The target was a cupin domain-containing protein from Streptomyces flaveolus; the sequence used may be one domain of it. Cupins are named for their barrel-shaped fold.

Target sequence: TLLSAGPTGVRRDIYHGALEPGAPRESDPHIPGSMEHLVISTGRLLAGPRDEAVELGPGDYMSYRGDMPHSYEALEPGTTFVMVMQHI

The binder was an antibody Fv, a VH paired with a VL. Residues of both proteins are numbered sequentially along each chain shown.

Starting design: VH: QVQLQQWGAGLLKPSETLSLTCAVYGVSITGYRSYWIRQPPGKGLEWIGEILTSGWTNYNPSLKSRVTISVDTSKNQFSLKLSSVTAADTAVYYCARPDPEDGGGDVLYFGIWGQGTMVTVSS VL: DIQMTQSPSSLSASVGDRVTITCRASQSINSALNWYQQKPGKAPKLLIYAASNLASGVPSRFSGSGSGTDFTLTISSLQPEDFATYYCQQYYIRPLTFGQGTKLEIK

Every structure and every binding outcome described here was computed, not measured.

In its modelled pose, the starting design lay across target loops 20–24, 48–53 and 75–77 and the neighbouring strand residues. Two arginines, VH R33 and VL R94, formed salt bridges with target E73. In CDR-H2, VH L52 packed against target L46. VH S54 packed on D51, E52 and A53 and hydrogen-bonded to the backbone of A53, while VH W56 covered L46 and L75 and hydrogen-bonded to E55. In CDR-L3, Y91 packed on target G22, Y92 hydrogen-bonded to E20 and packed on P21 and P77, and I93 also packed on P21. This design was the first incumbent, meaning the best design so far.

### Mutant 1

The first mutant carried VH L108T and VL N30Y. The pair was predicted to diminish binding sharply, and the incumbent stayed. In the incumbent, VH L108 in CDR-H3 only grazed target E73, and VL N30 in CDR-L1 only grazed E20. The model found no reliable placement for either new side chain. With such light contacts to begin with, the size of the predicted loss remained unexplained.

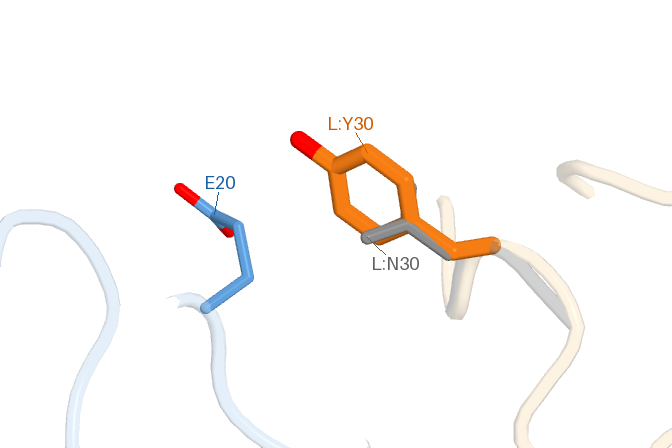
VL N30Y near target E20, with the old side chain in gray, the new one in orange and the target residue in blue. Each close-up shows one of several predicted models, with close polar atoms joined by dashes; a bond that most other predictions lack is treated as absent in the text.

### Mutant 2

This mutant combined VH D106W with VL Y91V. It was predicted to boost binding and became the new incumbent, so both substitutions were carried forward. VH D106, in CDR-H3, had made only slight contact with target G22, A23, P24 and E26. W106 packed on P24, L46, A47, R50, A53, S71, Y72 and E73. Its backbone hydrogen-bonded to E26, and its side chain hydrogen-bonded to the backbone of R50. VL V91, by contrast, kept only a light touch on G22, where Y91 had packed. Nearby, VH T30 now packed on D51, and VH L108 and VL A32 on G22, while VH S54 lost its hydrogen bond to the A53 backbone. A plausible reason for the gain is the large aromatic surface of tryptophan, although the two substitutions were not separated.

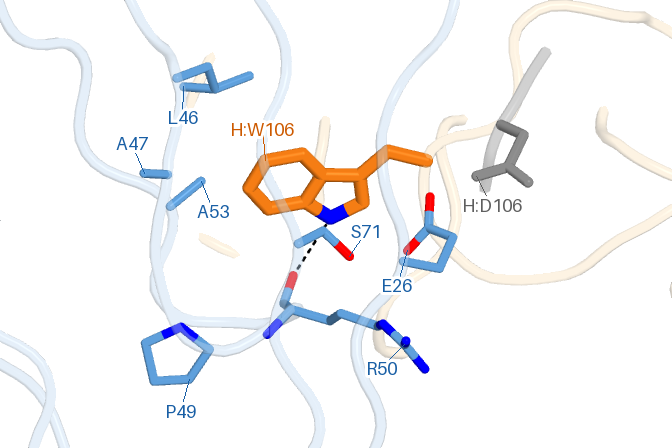
VH D106W with target residues E26, L46, A47, P49, R50, A53 and S71.

### Mutant 3

Four substitutions came together: VH S54T and L108N, and VL Y92N and I93T. Binding was predicted to diminish sharply, so the incumbent was kept. The incumbent's S54 packed on target E52 and A53, and its L108 on G22 and P24. VL Y92 hydrogen-bonded to E20 and packed on P21 and P77, next to I93 on P21. No dependable pose emerged for the mutant. Replacing three apolar or aromatic side chains with smaller polar ones probably weakened the packing on the prolines, but the share of each is unknown.

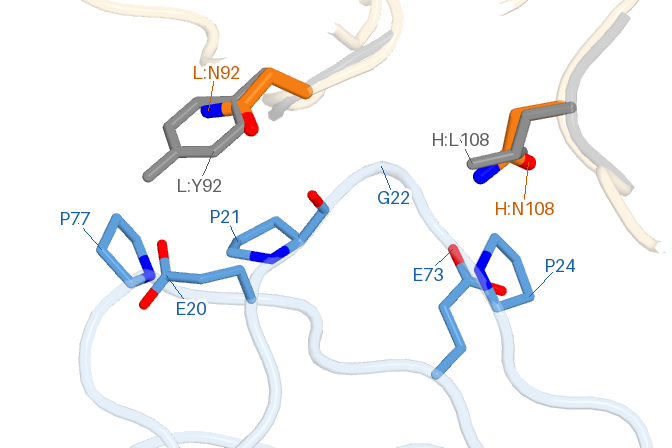
VL Y92N and VH L108N with target residues E20, P21, G22, P24, E73 and P77.

### Mutant 4

VH R33L, S54P, G105Q and L108I were introduced at once. The prediction was again a sharply diminished binding, and the incumbent held. R33 had formed a salt bridge with target E73, S54 had packed on E52 and A53, and L108 on G22 and P24; G105 made only slight contact with E26 and R50. The mutant's interface could not be placed with confidence. Leucine at position 33 has no charge to pair with E73, which may have contributed.

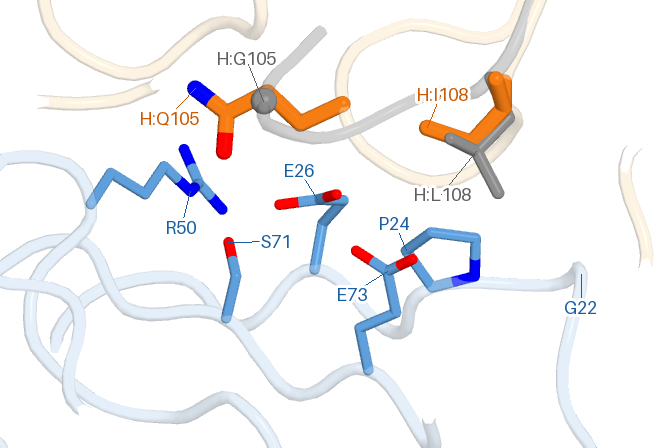
VH L108I and G105Q with target residues G22, P24, E26, R50, S71 and E73.

### Mutant 5

Here VH T30L was paired with VH G105K. Binding was predicted to stay about the same, and neither substitution was carried forward. L30 made only slight contact with target D51, on which T30 had packed. K105 packed on R50 and hydrogen-bonded to E26 through its backbone, where G105 had made only light contact with both. Other hydrogen bonds appeared: the VH G31 backbone and VH T53 to D51, and VH S54 to the backbone of A53. In exchange, W106 lost its packing on A47 and its hydrogen bond to the R50 backbone. These gains and losses may simply have offset one another.

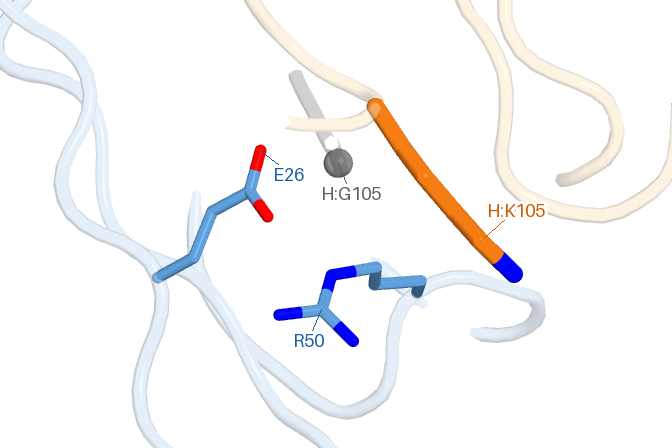
VH G105K with target residues E26 and R50.

### Mutant 6

VH W106Y and VH L108N were the substitutions in this mutant. Together they were predicted to diminish binding sharply, leaving the incumbent in place. W106 had packed on eight target residues and made two backbone-mediated hydrogen bonds, to E26 and R50. Y106 retained only a slight contact with P24. N108 merely grazed G22, P24 and E73, where L108 had packed on G22 and P24. New hydrogen bonds from the VH G31 backbone to D51 and from S54 to the A53 backbone did not make up for this, and T30 no longer packed on D51. The likeliest reason is lost packing, since tyrosine is smaller than tryptophan and asparagine is more polar than leucine.

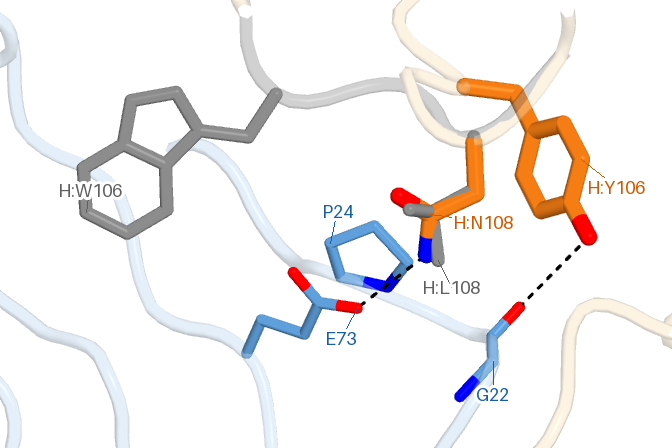
VH W106Y and L108N with target residues G22, P24 and E73.

### Mutant 7

One substitution was made in each chain, VH T53H and VL Y92E. The pair was predicted to diminish binding sharply, and the incumbent remained. T53 had made only slight contact with target D51, whereas Y92 had hydrogen-bonded to E20 and packed on P21 and P77. The modelled pose was too uncertain to read new contacts from. A glutamate facing E20 would place two negative charges near each other, a probable handicap.

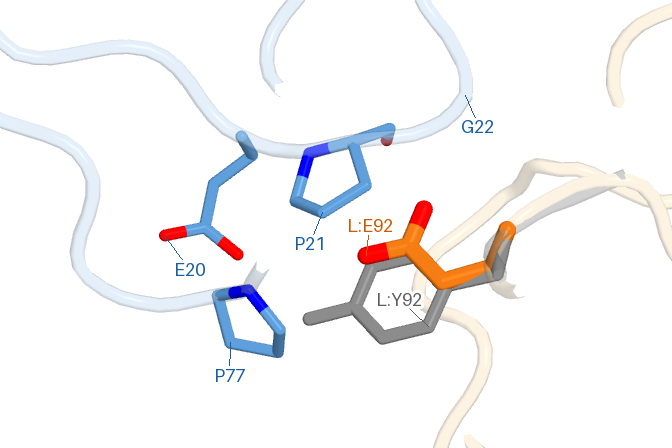
VL Y92E with target residues E20, P21, G22 and P77.

### Mutant 8

This mutant held VH L52I, T53N and S54A together with VL N30P. Binding was predicted to diminish sharply, so nothing was carried forward. L52 had packed on target L46 and S54 on E52 and A53, while T53 and VL N30 had only grazed D51 and E20. The mutant gave no trustworthy interface. Since L52I and S54A are modest changes in size, the old contacts do not account for so large a predicted loss.

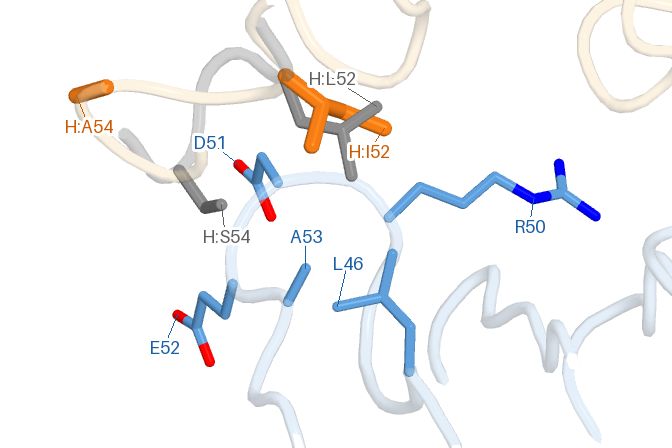
VH L52I and S54A with target residues L46, R50, D51, E52 and A53.

### Mutant 9

All four substitutions lay in VH: L52F, S54D, G104K and L108T. They were predicted to diminish binding sharply, and the incumbent stood. L52 had packed on target L46, S54 on E52 and A53, and L108 on G22 and P24; G104 had only brushed E26. Again the model did not settle on a confident arrangement. Aspartate at position 54 would add negative charge beside E52, which may have hurt.

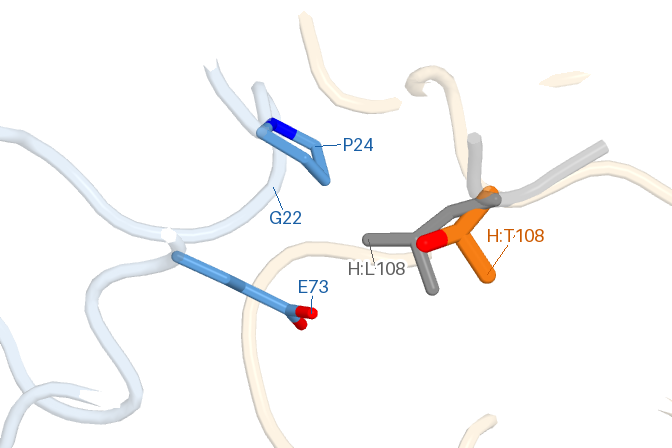
VH L108T with target residues G22, P24 and E73.

### Mutant 10

VH L52M, G104A and Y109H were combined with VL I93L. Binding was predicted to improve, and this mutant became the incumbent with all four substitutions carried forward. M52 packed on target A53 as well as L46, the only partner of L52. VL L93 packed on P77 as well as P21, where I93 had reached P21 alone. A104 made the same slight contact with E26 as G104, and position 109 had no steady target contact before or after. The extra apolar packing at VH 52 and VL 93 probably helped, but the two cannot be told apart.

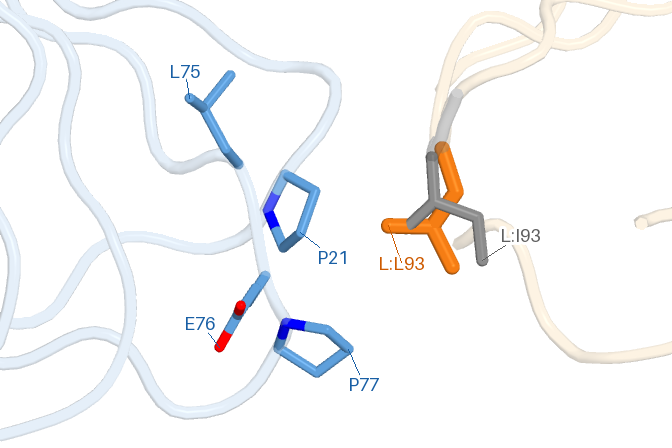
VL I93L with target residues P21, L75, E76 and P77.

### Mutant 11

VH W56A was joined by VL A32V, Y92N and R94K. The combination was predicted to diminish binding, though less severely than many others, and the incumbent was retained. The pose also shifted, so the contacts cannot be compared one for one. W56 had packed on target L46 and L75 and hydrogen-bonded to E55; A56 had no steady contact. V32 packed on R25 instead of G22. N92 hydrogen-bonded to R25, giving up E20, P21 and P77. K94 lost the salt bridge to E73 despite keeping a positive charge. The loss of the large aromatic W56 is one likely factor among several.

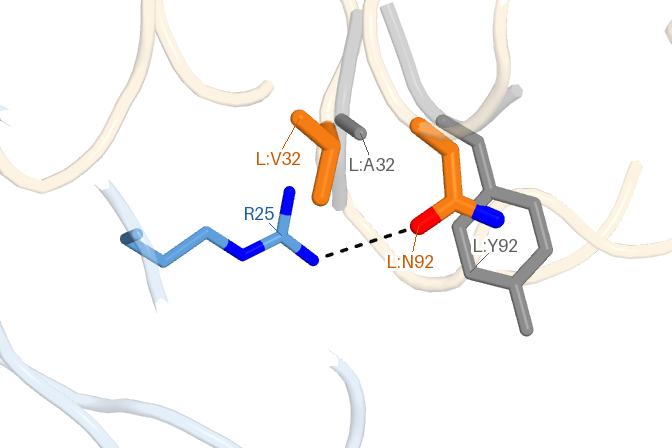
VL Y92N and A32V with target residue R25.

### Mutant 12

Two VL substitutions, A32I and L93R, made up this mutant. Binding was predicted to diminish sharply, and the incumbent was unchanged. A32 had packed on target G22, and L93 on P21 and P77. Neither new side chain could be placed reliably. Arginine's charge suits an apolar, proline-lined contact poorly, which may explain part of the drop.

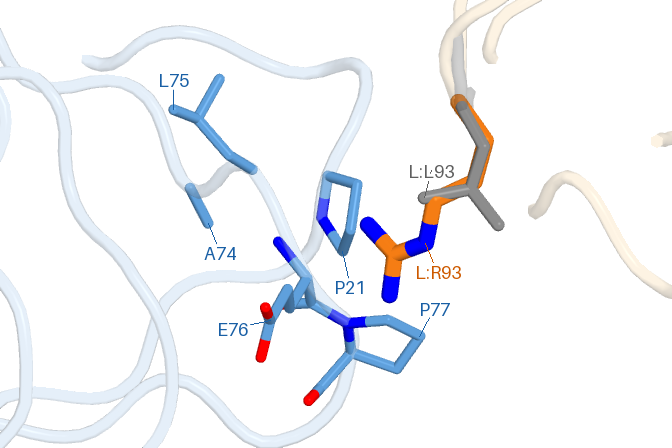
VL L93R with target residues P21, A74, L75, E76 and P77.

### Mutant 13

The substitutions were VH G31H and W106I, and VL L93Y and R94G. A sharp loss of binding was predicted, and the incumbent was kept. W106 had packed on target L46, A47, R50, A53, S71 and Y72, with hydrogen bonds to E26 and the R50 backbone. L93 had packed on P21 and P77, R94 had bridged to E73, and G31 had made slight contact with R50 and D51. The new interface was left unresolved. Isoleucine is smaller than tryptophan and glycine cannot pair with E73, so both changes may have contributed.

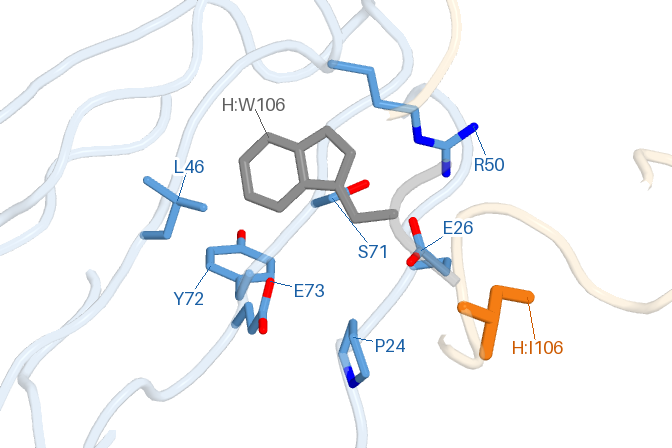
VH W106I with target residues P24, E26, L46, R50, S71, Y72 and E73.

### Mutant 14

VH M52L, G105D and W106R were tested with VL A32S. The mutant was predicted to diminish binding plainly, and the incumbent remained. L52 packed on target L46 but not A53, and S32 only skimmed P21 and G22. D105 packed on E26. R106 lost the contacts of W106 and sat close to R25, another positive charge. T53 gained a hydrogen bond to D51, but T30 no longer packed there. The like charges at R106 and R25 offer one probable reason for the loss.

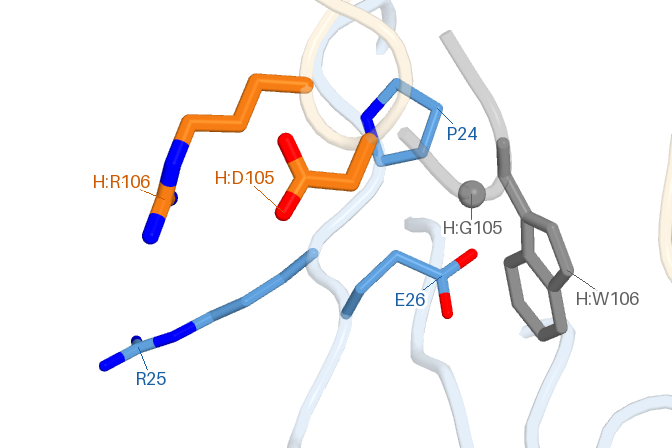
VH W106R and G105D with target residues P24, R25 and E26.

### Mutant 15

Both substitutions replaced a VH tryptophan with lysine: W56K and W106K. They were predicted to diminish binding sharply, and the incumbent was retained. W56 had packed on target L46 and L75 and hydrogen-bonded to E55, while W106 had supplied the broad packing described above. No confident pose was available for the lysines. Losing two aromatic surfaces at once probably cost much of the packing.

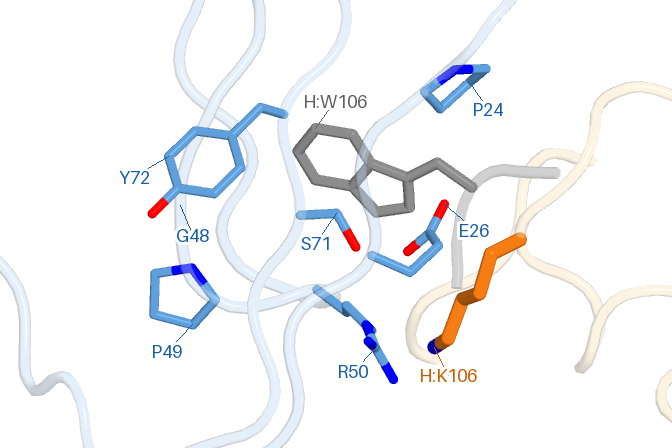
VH W106K with target residues P24, E26, G48, P49, R50, S71 and Y72.

### Mutant 16

This mutant carried VH W106Y and H109T with VL N30G and L93R. Binding was predicted to diminish sharply, so the incumbent was not replaced. W106 and L93 had held the substantial contacts, L93 on target P21 and P77; N30 only grazed E20, and H109 had no steady contact. The model again gave no clear interface. A smaller aromatic at VH 106 and a charge at VL 93 are both plausible contributors.

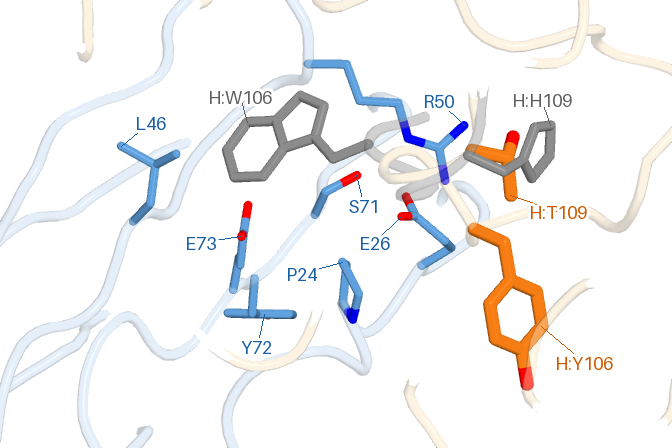
VH W106Y and H109T with target residues P24, E26, L46, R50, S71, Y72 and E73.

### The best design

The overall best was mutant 10, predicted to bind far better than the starting design, with a modelled interface of moderate confidence. It differed from the start by VH L52M, G104A, D106W and Y109H, and by VL Y91V and I93L.

Final design: VH: QVQLQQWGAGLLKPSETLSLTCAVYGVSITGYRSYWIRQPPGKGLEWIGEIMTSGWTNYNPSLKSRVTISVDTSKNQFSLKLSSVTAADTAVYYCARPDPEDGAGWVLHFGIWGQGTMVTVSS VL: DIQMTQSPSSLSASVGDRVTITCRASQSINSALNWYQQKPGKAPKLLIYAASNLASGVPSRFSGSGSGTDFTLTISSLQPEDFATYYCQQVYLRPLTFGQGTKLEIK

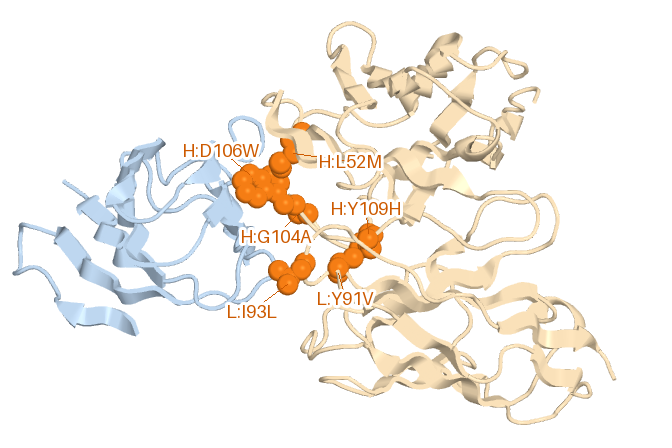
The whole final complex, with the target in pale blue, the binder in pale orange and the side chains that differ from the start as orange spheres.

### What this target wants from a binder

No substitution was tested alone, so these lessons describe what the predictions favor, not proven effects of single residues.

The clearest preference was for tryptophan at VH 106, against target L46, A47, R50, A53, S71 and Y72. Tyrosine, isoleucine, arginine and lysine there all appeared in mutants predicted to bind worse. VH 56 also favored tryptophan, over L46 and L75 and near E55; alanine and lysine fell in losing combinations.

At VH 52, a flexible apolar side chain fitted L46 and A53. Methionine was in the best design, while isoleucine and phenylalanine were in losing ones. Leucine served in the earlier incumbents, but returning to it coincided with a loss. VH 108 favored leucine near G22, P24 and E73 over threonine, asparagine or isoleucine.

Target E73 called for positive charge, supplied by arginine at VH 33 and VL 94. Lysine at VL 94 did not keep the contact, though the pose had moved.

Along P21 and P77, the predictions favored tyrosine at VL 92, which also reached E20, and leucine at VL 93. Asparagine or glutamate at 92, and threonine, arginine or tyrosine at 93, came only with losses. Small residues were retained at VH 54 (serine) and VL 32 (alanine), and every replacement tested there was in a losing mutant.

The edge near D51 and E26 was more tolerant: T30L with G105K in VH left predicted binding about level. The main things to avoid were small or charged replacements for the two tryptophans, charge or added polarity against the prolines, negative charge near E20 or E52, and positive charge near R25.